User: The target is a bacterial acyl-CoA thioesterase.

Target sequence: MGWVYYACYLHYFEVARSDLIRSLWKSYRSIEEEDDLRLPVIEAKCRYVSGARYEDELDIYTVLLLEGIKLHFQYEVRDATSDALIAEGSTVHCFVDSKGRPKRPPDSFKQFYQS

Starting binder: NSRLFLFLFPLRIRRDKKGGRWVPMREPQLPLFEISEEELEEFESEEFLRELFRRASPGMRRFLRRFLRRLREEQ

Structure prediction before any mutation:
């Protein structure tokens, strides 16, 4: 069959946002170890526009928006050759401590949007 | 004025065919910027869009336009 299972797109979103956060700030591991914070998914949406095969080359476009204490990510998955839209979606996160309590973004993170 | 803080990080990654590995693709660097609600209201103007996305690749520009249009509709 060779078709990408629909839940895989949520994993693709995770890869993209992990890369984005690491590029802007630091890895999830570092956030946990250095700040004792986590970034759980509060909300996830995915719209499946067309199928993709496992052998297909796919592009993921990602953008981050900070709104209050929430981090909003928007995603598009496209065929790398035809540029056809495969899937799109969004996720919402906030920082929580080890006890699951919501926290404001740390000062080290805020420097990227307050400067 | 309310402020929206927009992180325009052009991340395009590509899944290779052999193992589902993701490889970063080069994109033109976009500046980090913030926009006000008034600027968001004006993004529909062609001039505003040209100024914001002059450096983006065609694909990234399409993506960001769709995102900003959606964001405005939610306001």
């Amino acid at each position: 069959m060779g078709w990408v299972y629909y839940a895989c797109y949520l994993h693709y979103f995770e890869v993209a946002r992990s890369d984005l956060i690491r590029s802007l700030w630091k890895s999830y591991r570092s956030i946990e170890e250095e700040d004792d914070l986590r970034l759980p998914v509060i909300e996830a949406k995915c719209r499946y526009v067309s199928g993709a095969r496992y052998e297909d080359e796919l592009d993921i476009y990602t953008v981050l928006l900070l709104e209050g204490i929430k981090l909003h990510f928007q995603y598009e998955v496209r065929d790398a050759t035809s540029d056809a839209l495969i899937a799109e979606g969004s996720t919402v996160h906030c920082f929580v401590d080890s006890k699951g309590r919501p926290k404001r973004p740390p000062d080290s993170f805020k420097q990227f949007y307050q400067s | 004025n309310s402020r929206l803080f927009l992180f325009l990080f052009p991340l395009r990654i590509r899944r290779d065919k052999k193992g589902g590995r993701w490889v970063p693709m080069r994109e033109p660097q976009l500046p980090l910027f913030e926009i006000s609600e008034e600027e968001l209201e004006e993004f529909e103007s062609e001039e505003f869009l040209r100024e914001l996305f002059r450096r983006a690749s065609p694909g990234m520009r399409r993506f960001l336009r769709r995102f900003l249009r959606r964001l405005r509709e939610e306001q």

All structures and binding outcomes here are computed predictions, with nothing measured.

What do the binder changes Arg12→Glu and Phe67→Arg do? Arg12 forms a salt bridge with target Asp59, and Phe67 lies against target Val63, Leu65 and Gln74.

Model: Predicted affinity decreases sharply, and no reliable complex emerges. Glutamate may repel target Asp59, while arginine puts a charge on a largely nonpolar patch. The starting design remains the baseline.

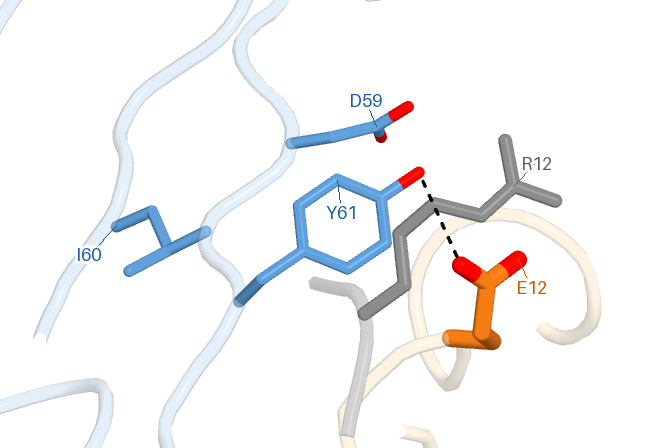
Arg12→Glu near target Asp59 and Tyr61, with the old side chain gray, the new one orange and target residues blue. These views use one predicted model apiece and draw its polar contacts as dashes; some don't hold up in repeat predictions, and the text doesn't count them.

User: What about Phe5→Met, Phe9→Tyr and Phe63→Ala? Phe5 touches target Tyr113, Phe9 touches target Leu24, and Phe63 covers target Tyr61 to Val63 and Gln74 to Glu76.

Model: This mutant underperforms in silico. The binder shifts, Met5 pairs with the backbone of target Leu66, and Tyr9 hydrogen-bonds to target Asp19 and Ser23. Ala63 preserves little of the ring's broad contact, which may outweigh those gains.

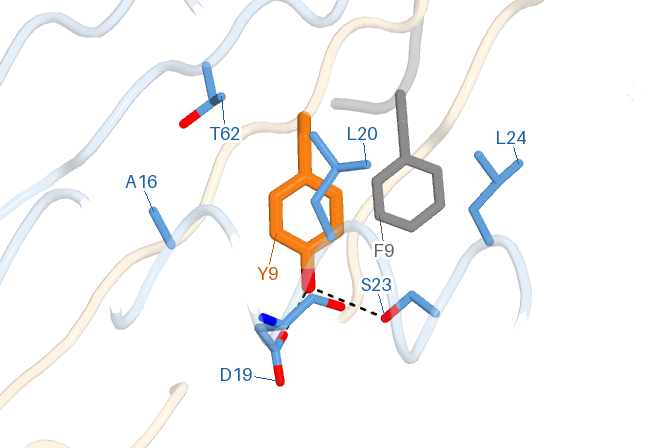
Phe9→Tyr near target Asp19, Leu20 and Ser23.

User: And Leu4→Ile, Lys17→Asn and Arg66→Gln? Leu4 has no stable partner, Lys17 touches target Glu57, and Arg66 bridges target Glu76 and Glu88.

Model: The predicted effect is strongly negative, leaving no trustworthy pose. Neutral glutamine cannot replace the salt bridges, one plausible cause.

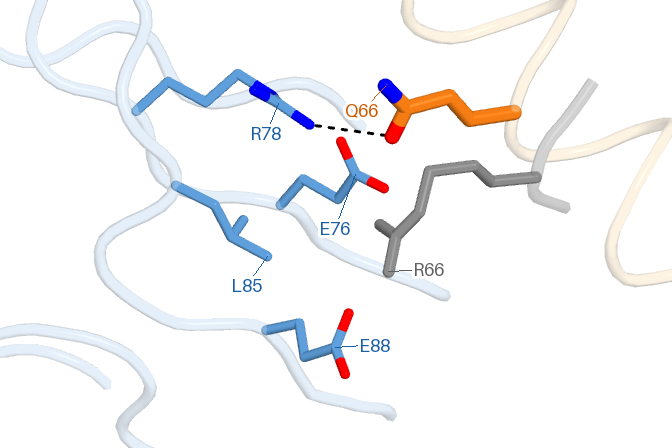
Arg66→Gln near target Glu76, Arg78 and Glu88.

User: Consider Arg12→Tyr, Met60→His and Arg62→Leu. Arg12 and Arg62 pair with target Asp59 and Asp83 respectively, and Met60 rests on target Tyr61.

Model: It ranks far worse, and the binder cannot be placed with confidence. Removing both positive charges may cost it its hold on those aspartates.

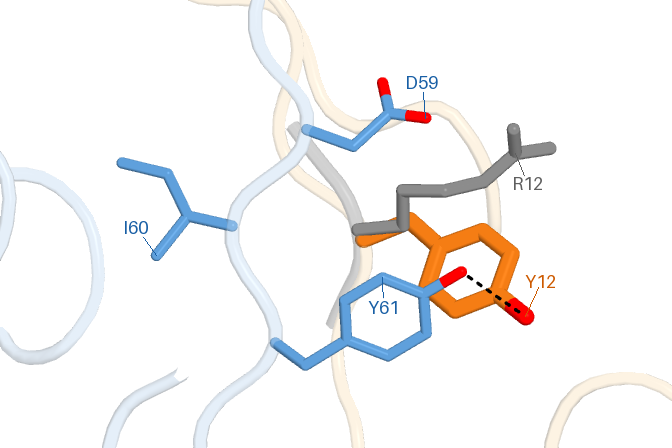
Arg12→Tyr near target Asp59 and Tyr61.

User: How do Leu4→Gln, Arg12→Phe and Leu71→Ile fare? Leu4 is free, Arg12 meets target Asp59 and Tyr61, and Leu71 touches target Leu65.

Model: Expect a weaker binder. Phe12 keeps both neighbors but loses the salt bridge, while Gln4 and Ile71 only graze target Glu67 and Leu65. Lost charge pairing and looser packing could both contribute.

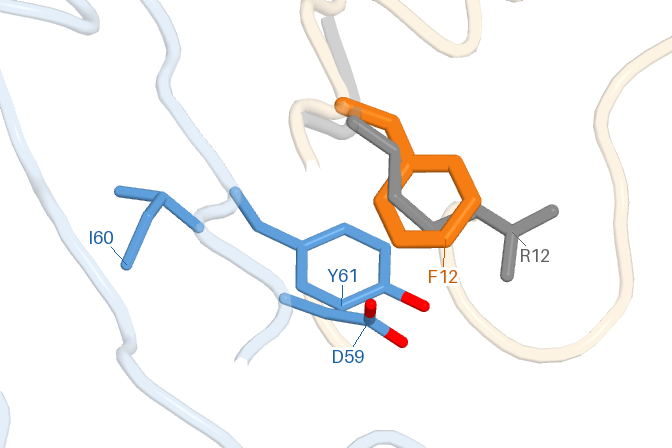
Arg12→Phe near target Asp59 and Tyr61.

User: What follows from Ser2→Arg, Pro10→Phe and Leu32→Ala? Of these, only Leu32 has a steady contact, with target Phe112.

Model: Predicted affinity increases, making this the baseline. Ala32 touches target Tyr113, Phe10 brushes target Leu20 and Thr62, and Arg2 stays free. These contacts explain little, though replacing proline, which lacks a backbone NH, may regularize the binder's first strand.

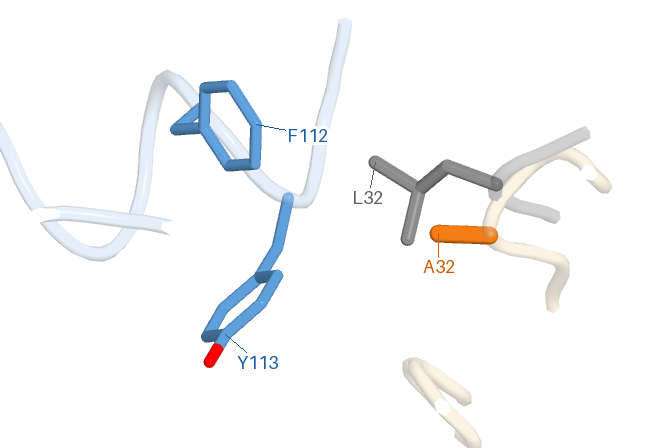
Leu32→Ala near target Phe112 and Tyr113.

User: Take Phe5→Met, Phe9→Leu and Phe67→Arg. Phe5 skims target Leu65 and Leu66, Phe9 contacts target Leu24 and Phe112, and Phe67 covers target Val63 and Leu65.

Model: The mutant ranks far below the baseline and has no dependable pose. Three aromatic rings disappear, and arginine again faces a nonpolar patch, so poorer hydrophobic packing is a likely reason.

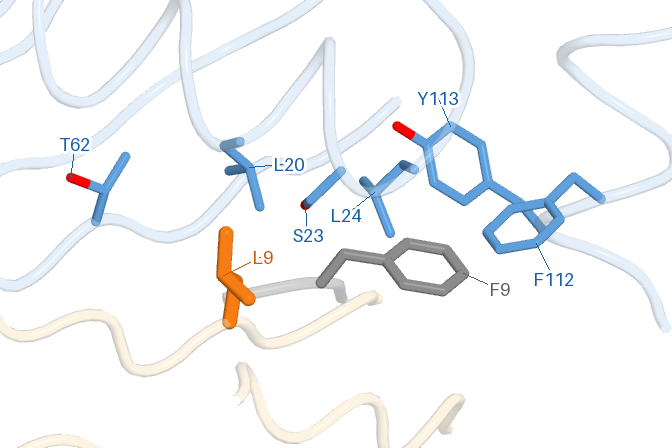
Phe9→Leu laid onto the baseline pose, near target Leu20, Leu24 and Phe112.

User: And Arg12→Ala, Ile13→Thr and Leu64→Ala? Arg12 pairs with target Asp59, Ile13 sits against target Val15, Ala16 and Ile60, and binder Leu64 has no steady partner.

Model: The predicted effect is negative. Ala12 and Thr13 scarcely reach target Asp59 and Leu58, and Ala64 stays off the target. Smaller side chains probably loosen the strand's grip.

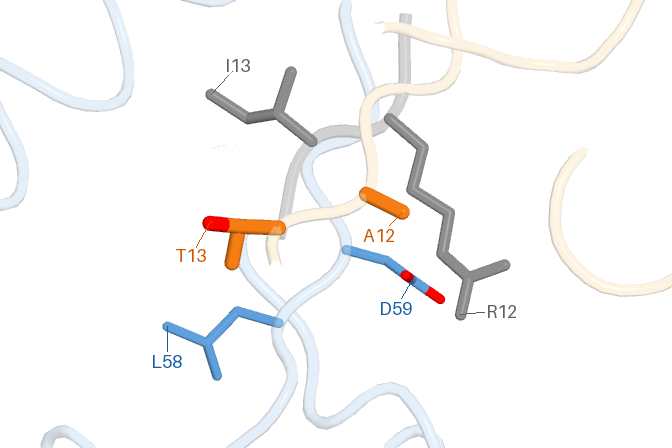
Ile13→Thr and Arg12→Ala near target Leu58 and Asp59, with the old binder laid onto the new pose.

User: What about Phe9→Tyr with Leu11→Ile? Phe9 touches target Leu24 and Phe112, and Leu11 touches target Asp19 and Leu20. Their backbones pair with target Leu64 and Thr62.

Model: This pair outperforms the baseline in silico and replaces it. The strand slides by two residues, so Tyr9 pairs with target Thr62 and Ile11 with target Ile60. Tyr9 hydrogen-bonds to target Asp19, while Ile11 nestles against target Val15 and Ala16.

The new hydroxyl may anchor this alignment, and isoleucine generally suits strands. Tyr9 also appears in an earlier, lower-ranked mutant, so its context seems to matter.

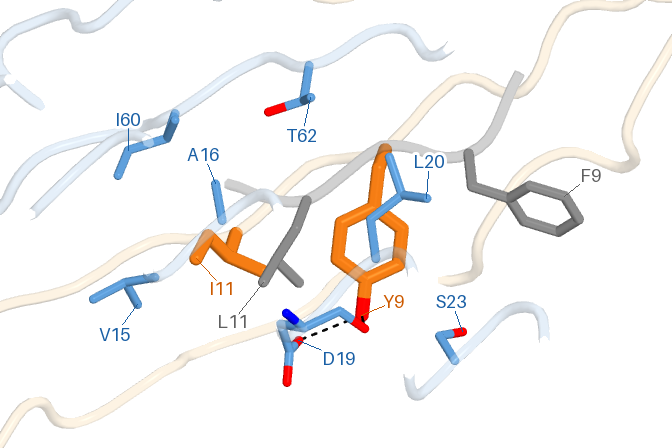
Phe9→Tyr and Leu11→Ile near target Val15, Asp19 and Ile60, with the old binder laid onto the new pose.

User: Consider Leu8→Val and Leu64→Phe. Leu8 touches target Val63, while binder Leu64 makes no lasting contact.

Model: Predicted affinity decreases greatly. Neither new side chain holds the target, and binder Tyr9 loses its bond to the backbone of target Asp19. The bulky Phe64 might disturb the binder's own packing, but the contacts leave the cause open.

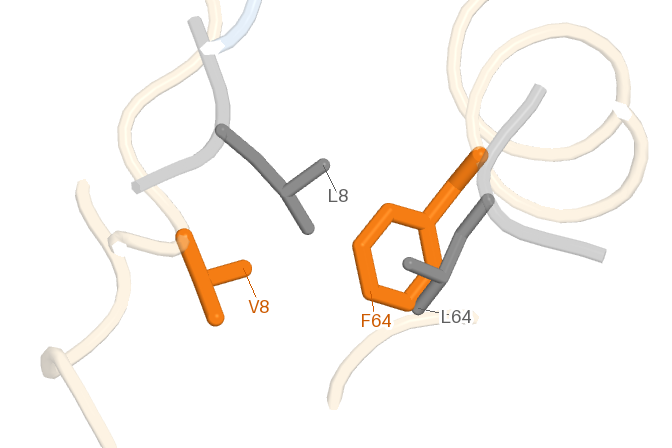
Leu8→Val and Leu64→Phe, with the old binder laid onto the new pose.

User: How about Leu8→Met, Arg12→Lys and Arg62→Lys? Leu8 lies on target Val63, and the arginines pair with target Asp59 and Asp83.

Model: A much weaker binder is expected. Met8 and Lys12 keep those partners, but Lys62 hardly reaches target Asp83, and the pose moves, breaking binder Tyr9's bonds to target Asp19. Arginine's reach and shape may matter alongside its charge.

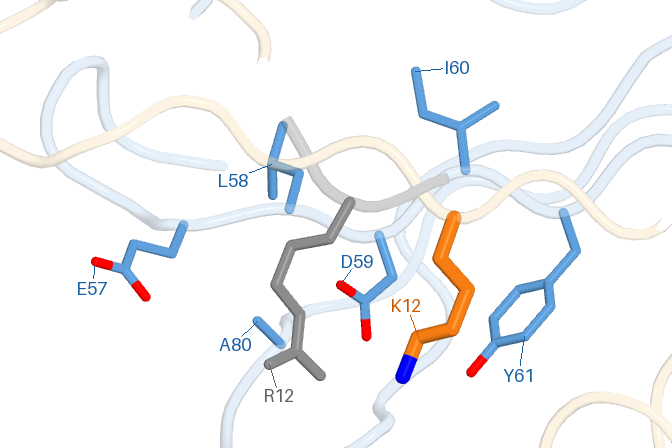
Arg12→Lys near target Glu57, Asp59 and Tyr61.

User: What of Phe5→Trp, Leu6→Asp and Phe63→Tyr? Phe5 touches target Tyr113, Leu6 touches target Val63 and Leu65, and Phe63 spans target Tyr61 to Glu76 across neighboring strands.

Model: It underperforms badly in silico, with no credible pose. Aspartate is a poor match for nonpolar neighbors, and the larger rings may not fit.

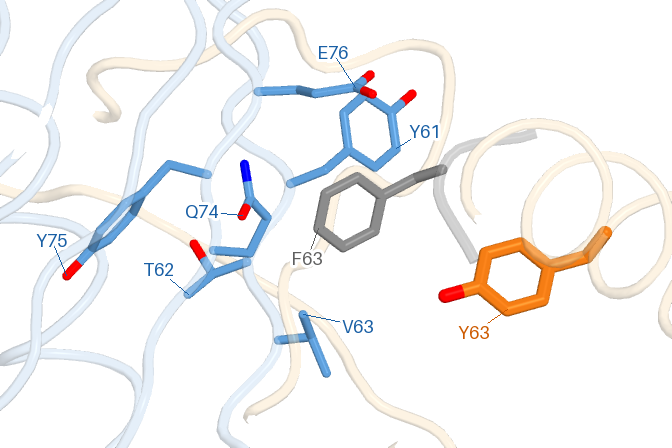
Phe63→Tyr laid onto the baseline pose, near target Tyr61, Val63 and Glu76.

User: And Tyr9→Lys, Arg12→Leu and Phe63→Trp? Tyr9 bonds to target Asp19, Arg12 to target Asp59, and Phe63 lies on the target's sheet.

Model: The predicted effect is again strongly negative, and the placement is uncertain. Losing the tyrosine ring, losing the salt bridge or crowding the sheet could each be responsible.

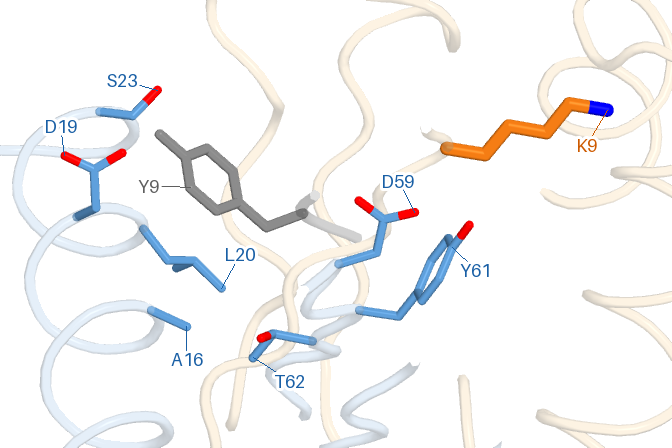
Tyr9→Lys laid onto the baseline pose, near target Asp19, Leu20 and Ser23.

User: What do Leu4→Ile and Arg14→Ala do? Leu4 touches target Leu65, and Arg14 only brushes target Asp56 and Glu57.

Model: Predicted affinity is essentially unchanged, and the baseline stays. Ile4 keeps target Leu65 and Ala14 touches target Glu57, so little appears lost. Ile4 thus looks less suspect in the earlier mutant containing Gln66.

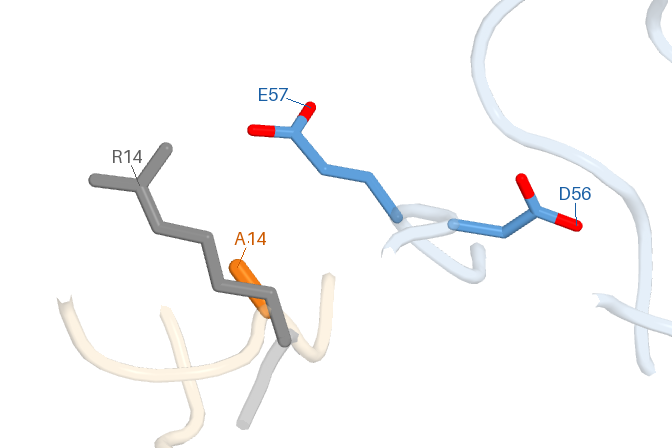
Arg14→Ala near target Asp56 and Glu57.

User: Take Leu4→Gln, Leu8→Phe and Ile13→Met. The leucines touch target Leu65 and Val63 respectively, and Ile13 meets target Tyr12, Leu58 and Ile60.

Model: This one ranks worse. Gln4 loses contact, Phe8 keeps target Val63, and Met13 pairs with target Ile60 instead of Leu58. The strand seems to slip back to its earlier alignment, giving up binder Phe5's backbone bond to target Leu66.

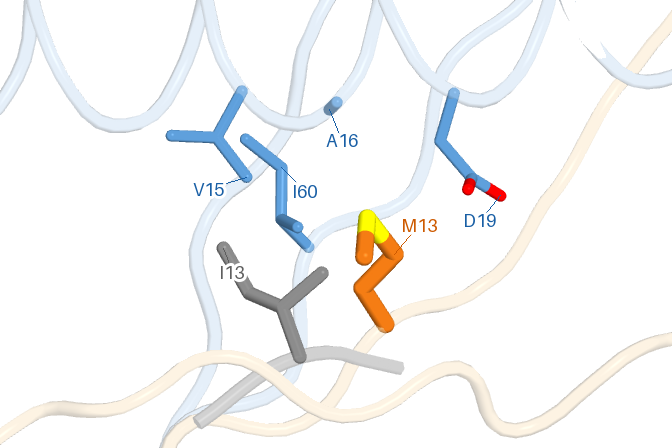
Ile13→Met near target Val15, Ala16 and Ile60, with the old binder laid onto the new pose.

User: What about Met60→Ser and Phe67→His? Met60 rests on target Tyr61, and Phe67 on target Val63, Leu65 and Gln74.

Model: Predicted affinity decreases steeply. Ser60 retains only a slight contact, and His67 leaves the nonpolar pair to hydrogen-bond with target Gln74 and Glu76. Those bonds apparently cannot replace the hydrophobic packing.

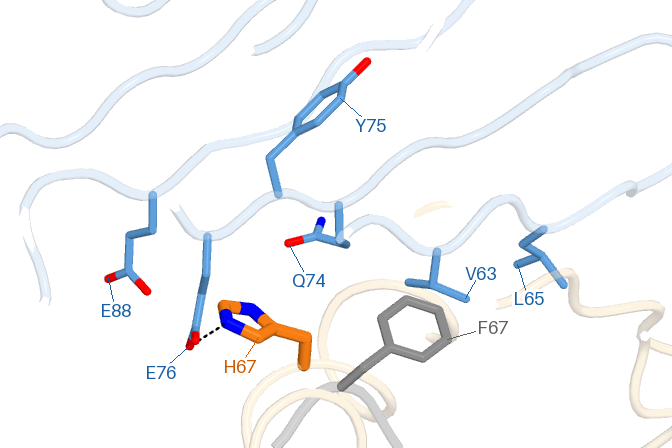
Phe67→His near target Val63, Leu65, Gln74 and Glu76.

User: And Phe7→Val, Phe63→Leu and Leu71→Ile? Phe7 contacts target Leu20 and Leu24, Phe63 the sheet around target Tyr61, and Leu71 target Leu65.

Model: It is expected to be a far weaker binder. All three keep their partners, although binder Arg70 loses its salt bridge to target Glu88. The contacts hardly explain so large a drop; the smaller side chains may bury less surface.

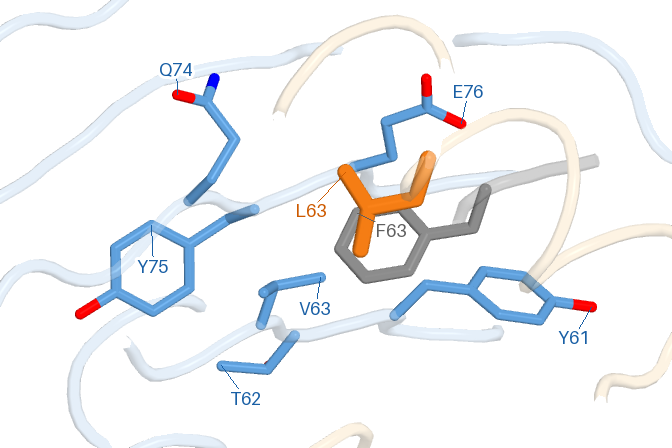
Phe63→Leu near target Tyr61, Val63 and Glu76.

User: Consider Leu6→Val, Leu8→Val and Glu74→Ala. Both leucines touch target Val63, Leu6 also reaches target Leu65, and Glu74 has no steady partner.

Model: The mutant ranks better and becomes the baseline. Val8 keeps target Val63, Val6 makes only light contacts, Ala74 stays free, and binder Phe5 gains target Leu24. Valine favors strands and alanine favors helices, so a steadier binder is a possible reason. Val8's presence here also casts suspicion on Phe64 in the earlier pair.

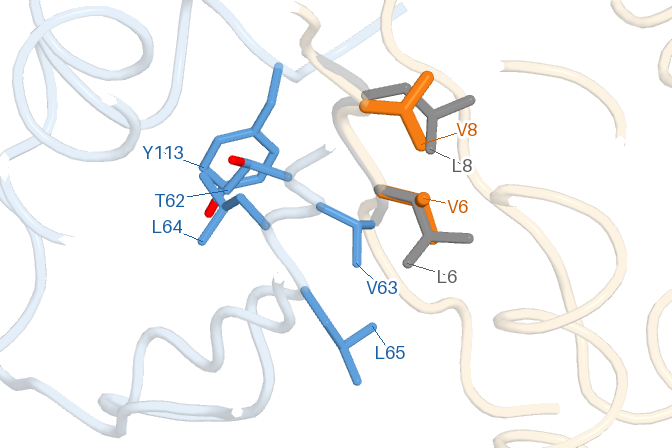
Leu6→Val and Leu8→Val near target Val63, Leu64 and Leu65.

User: Which design is best overall?

Model: That one, which ranks far above the start and has a confidently predicted interface. It carries Ser2→Arg, Leu6→Val, Leu8→Val, Phe9→Tyr, Pro10→Phe, Leu11→Ile, Leu32→Ala and Glu74→Ala.

Final binder: NRRLFVFVYFIRIRRDKKGGRWVPMREPQLPAFEISEEELEEFESEEFLRELFRRASPGMRRFLRRFLRRLREAQ

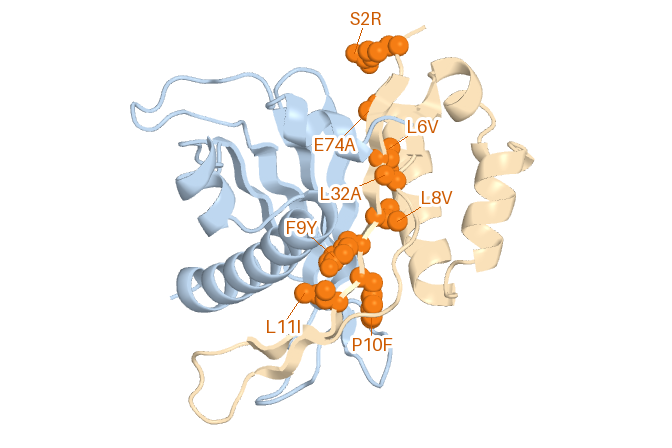
The whole final complex, with the target pale blue, the binder pale orange and side chains that differ from the start as orange spheres.

User: What does this target want from a binder?

Model: The predictions favor a proline-free strand that pairs with the target's backbone from Leu58 to Leu66. On one face, binder Phe5 and Phe7 cover target Leu24, while Ile11 and Ile13 flank target Ile60. Binder Tyr9 supplies a ring for target Leu20 and a hydroxyl for target Asp19. On the other face, valines at binder positions 6 and 8 suffice.

They also favor a helix that lays nonpolar Met60, Phe63 and Phe67 across target Tyr61, Val63 and Leu65. Around this patch, binder Arg12 pairs with target Asp59, Arg62 with target Asp83, and Arg66 and Arg70 with target Glu88. Binder Arg14 appears dispensable.

Since every mutant combines changes, the cautions are inferences. The predictions argue against replacing Arg12, Arg62 or Arg66, resizing Phe63, shrinking Phe7, adding bulk at binder position 64, or putting polar or charged side chains at binder positions 6, 60 and 67.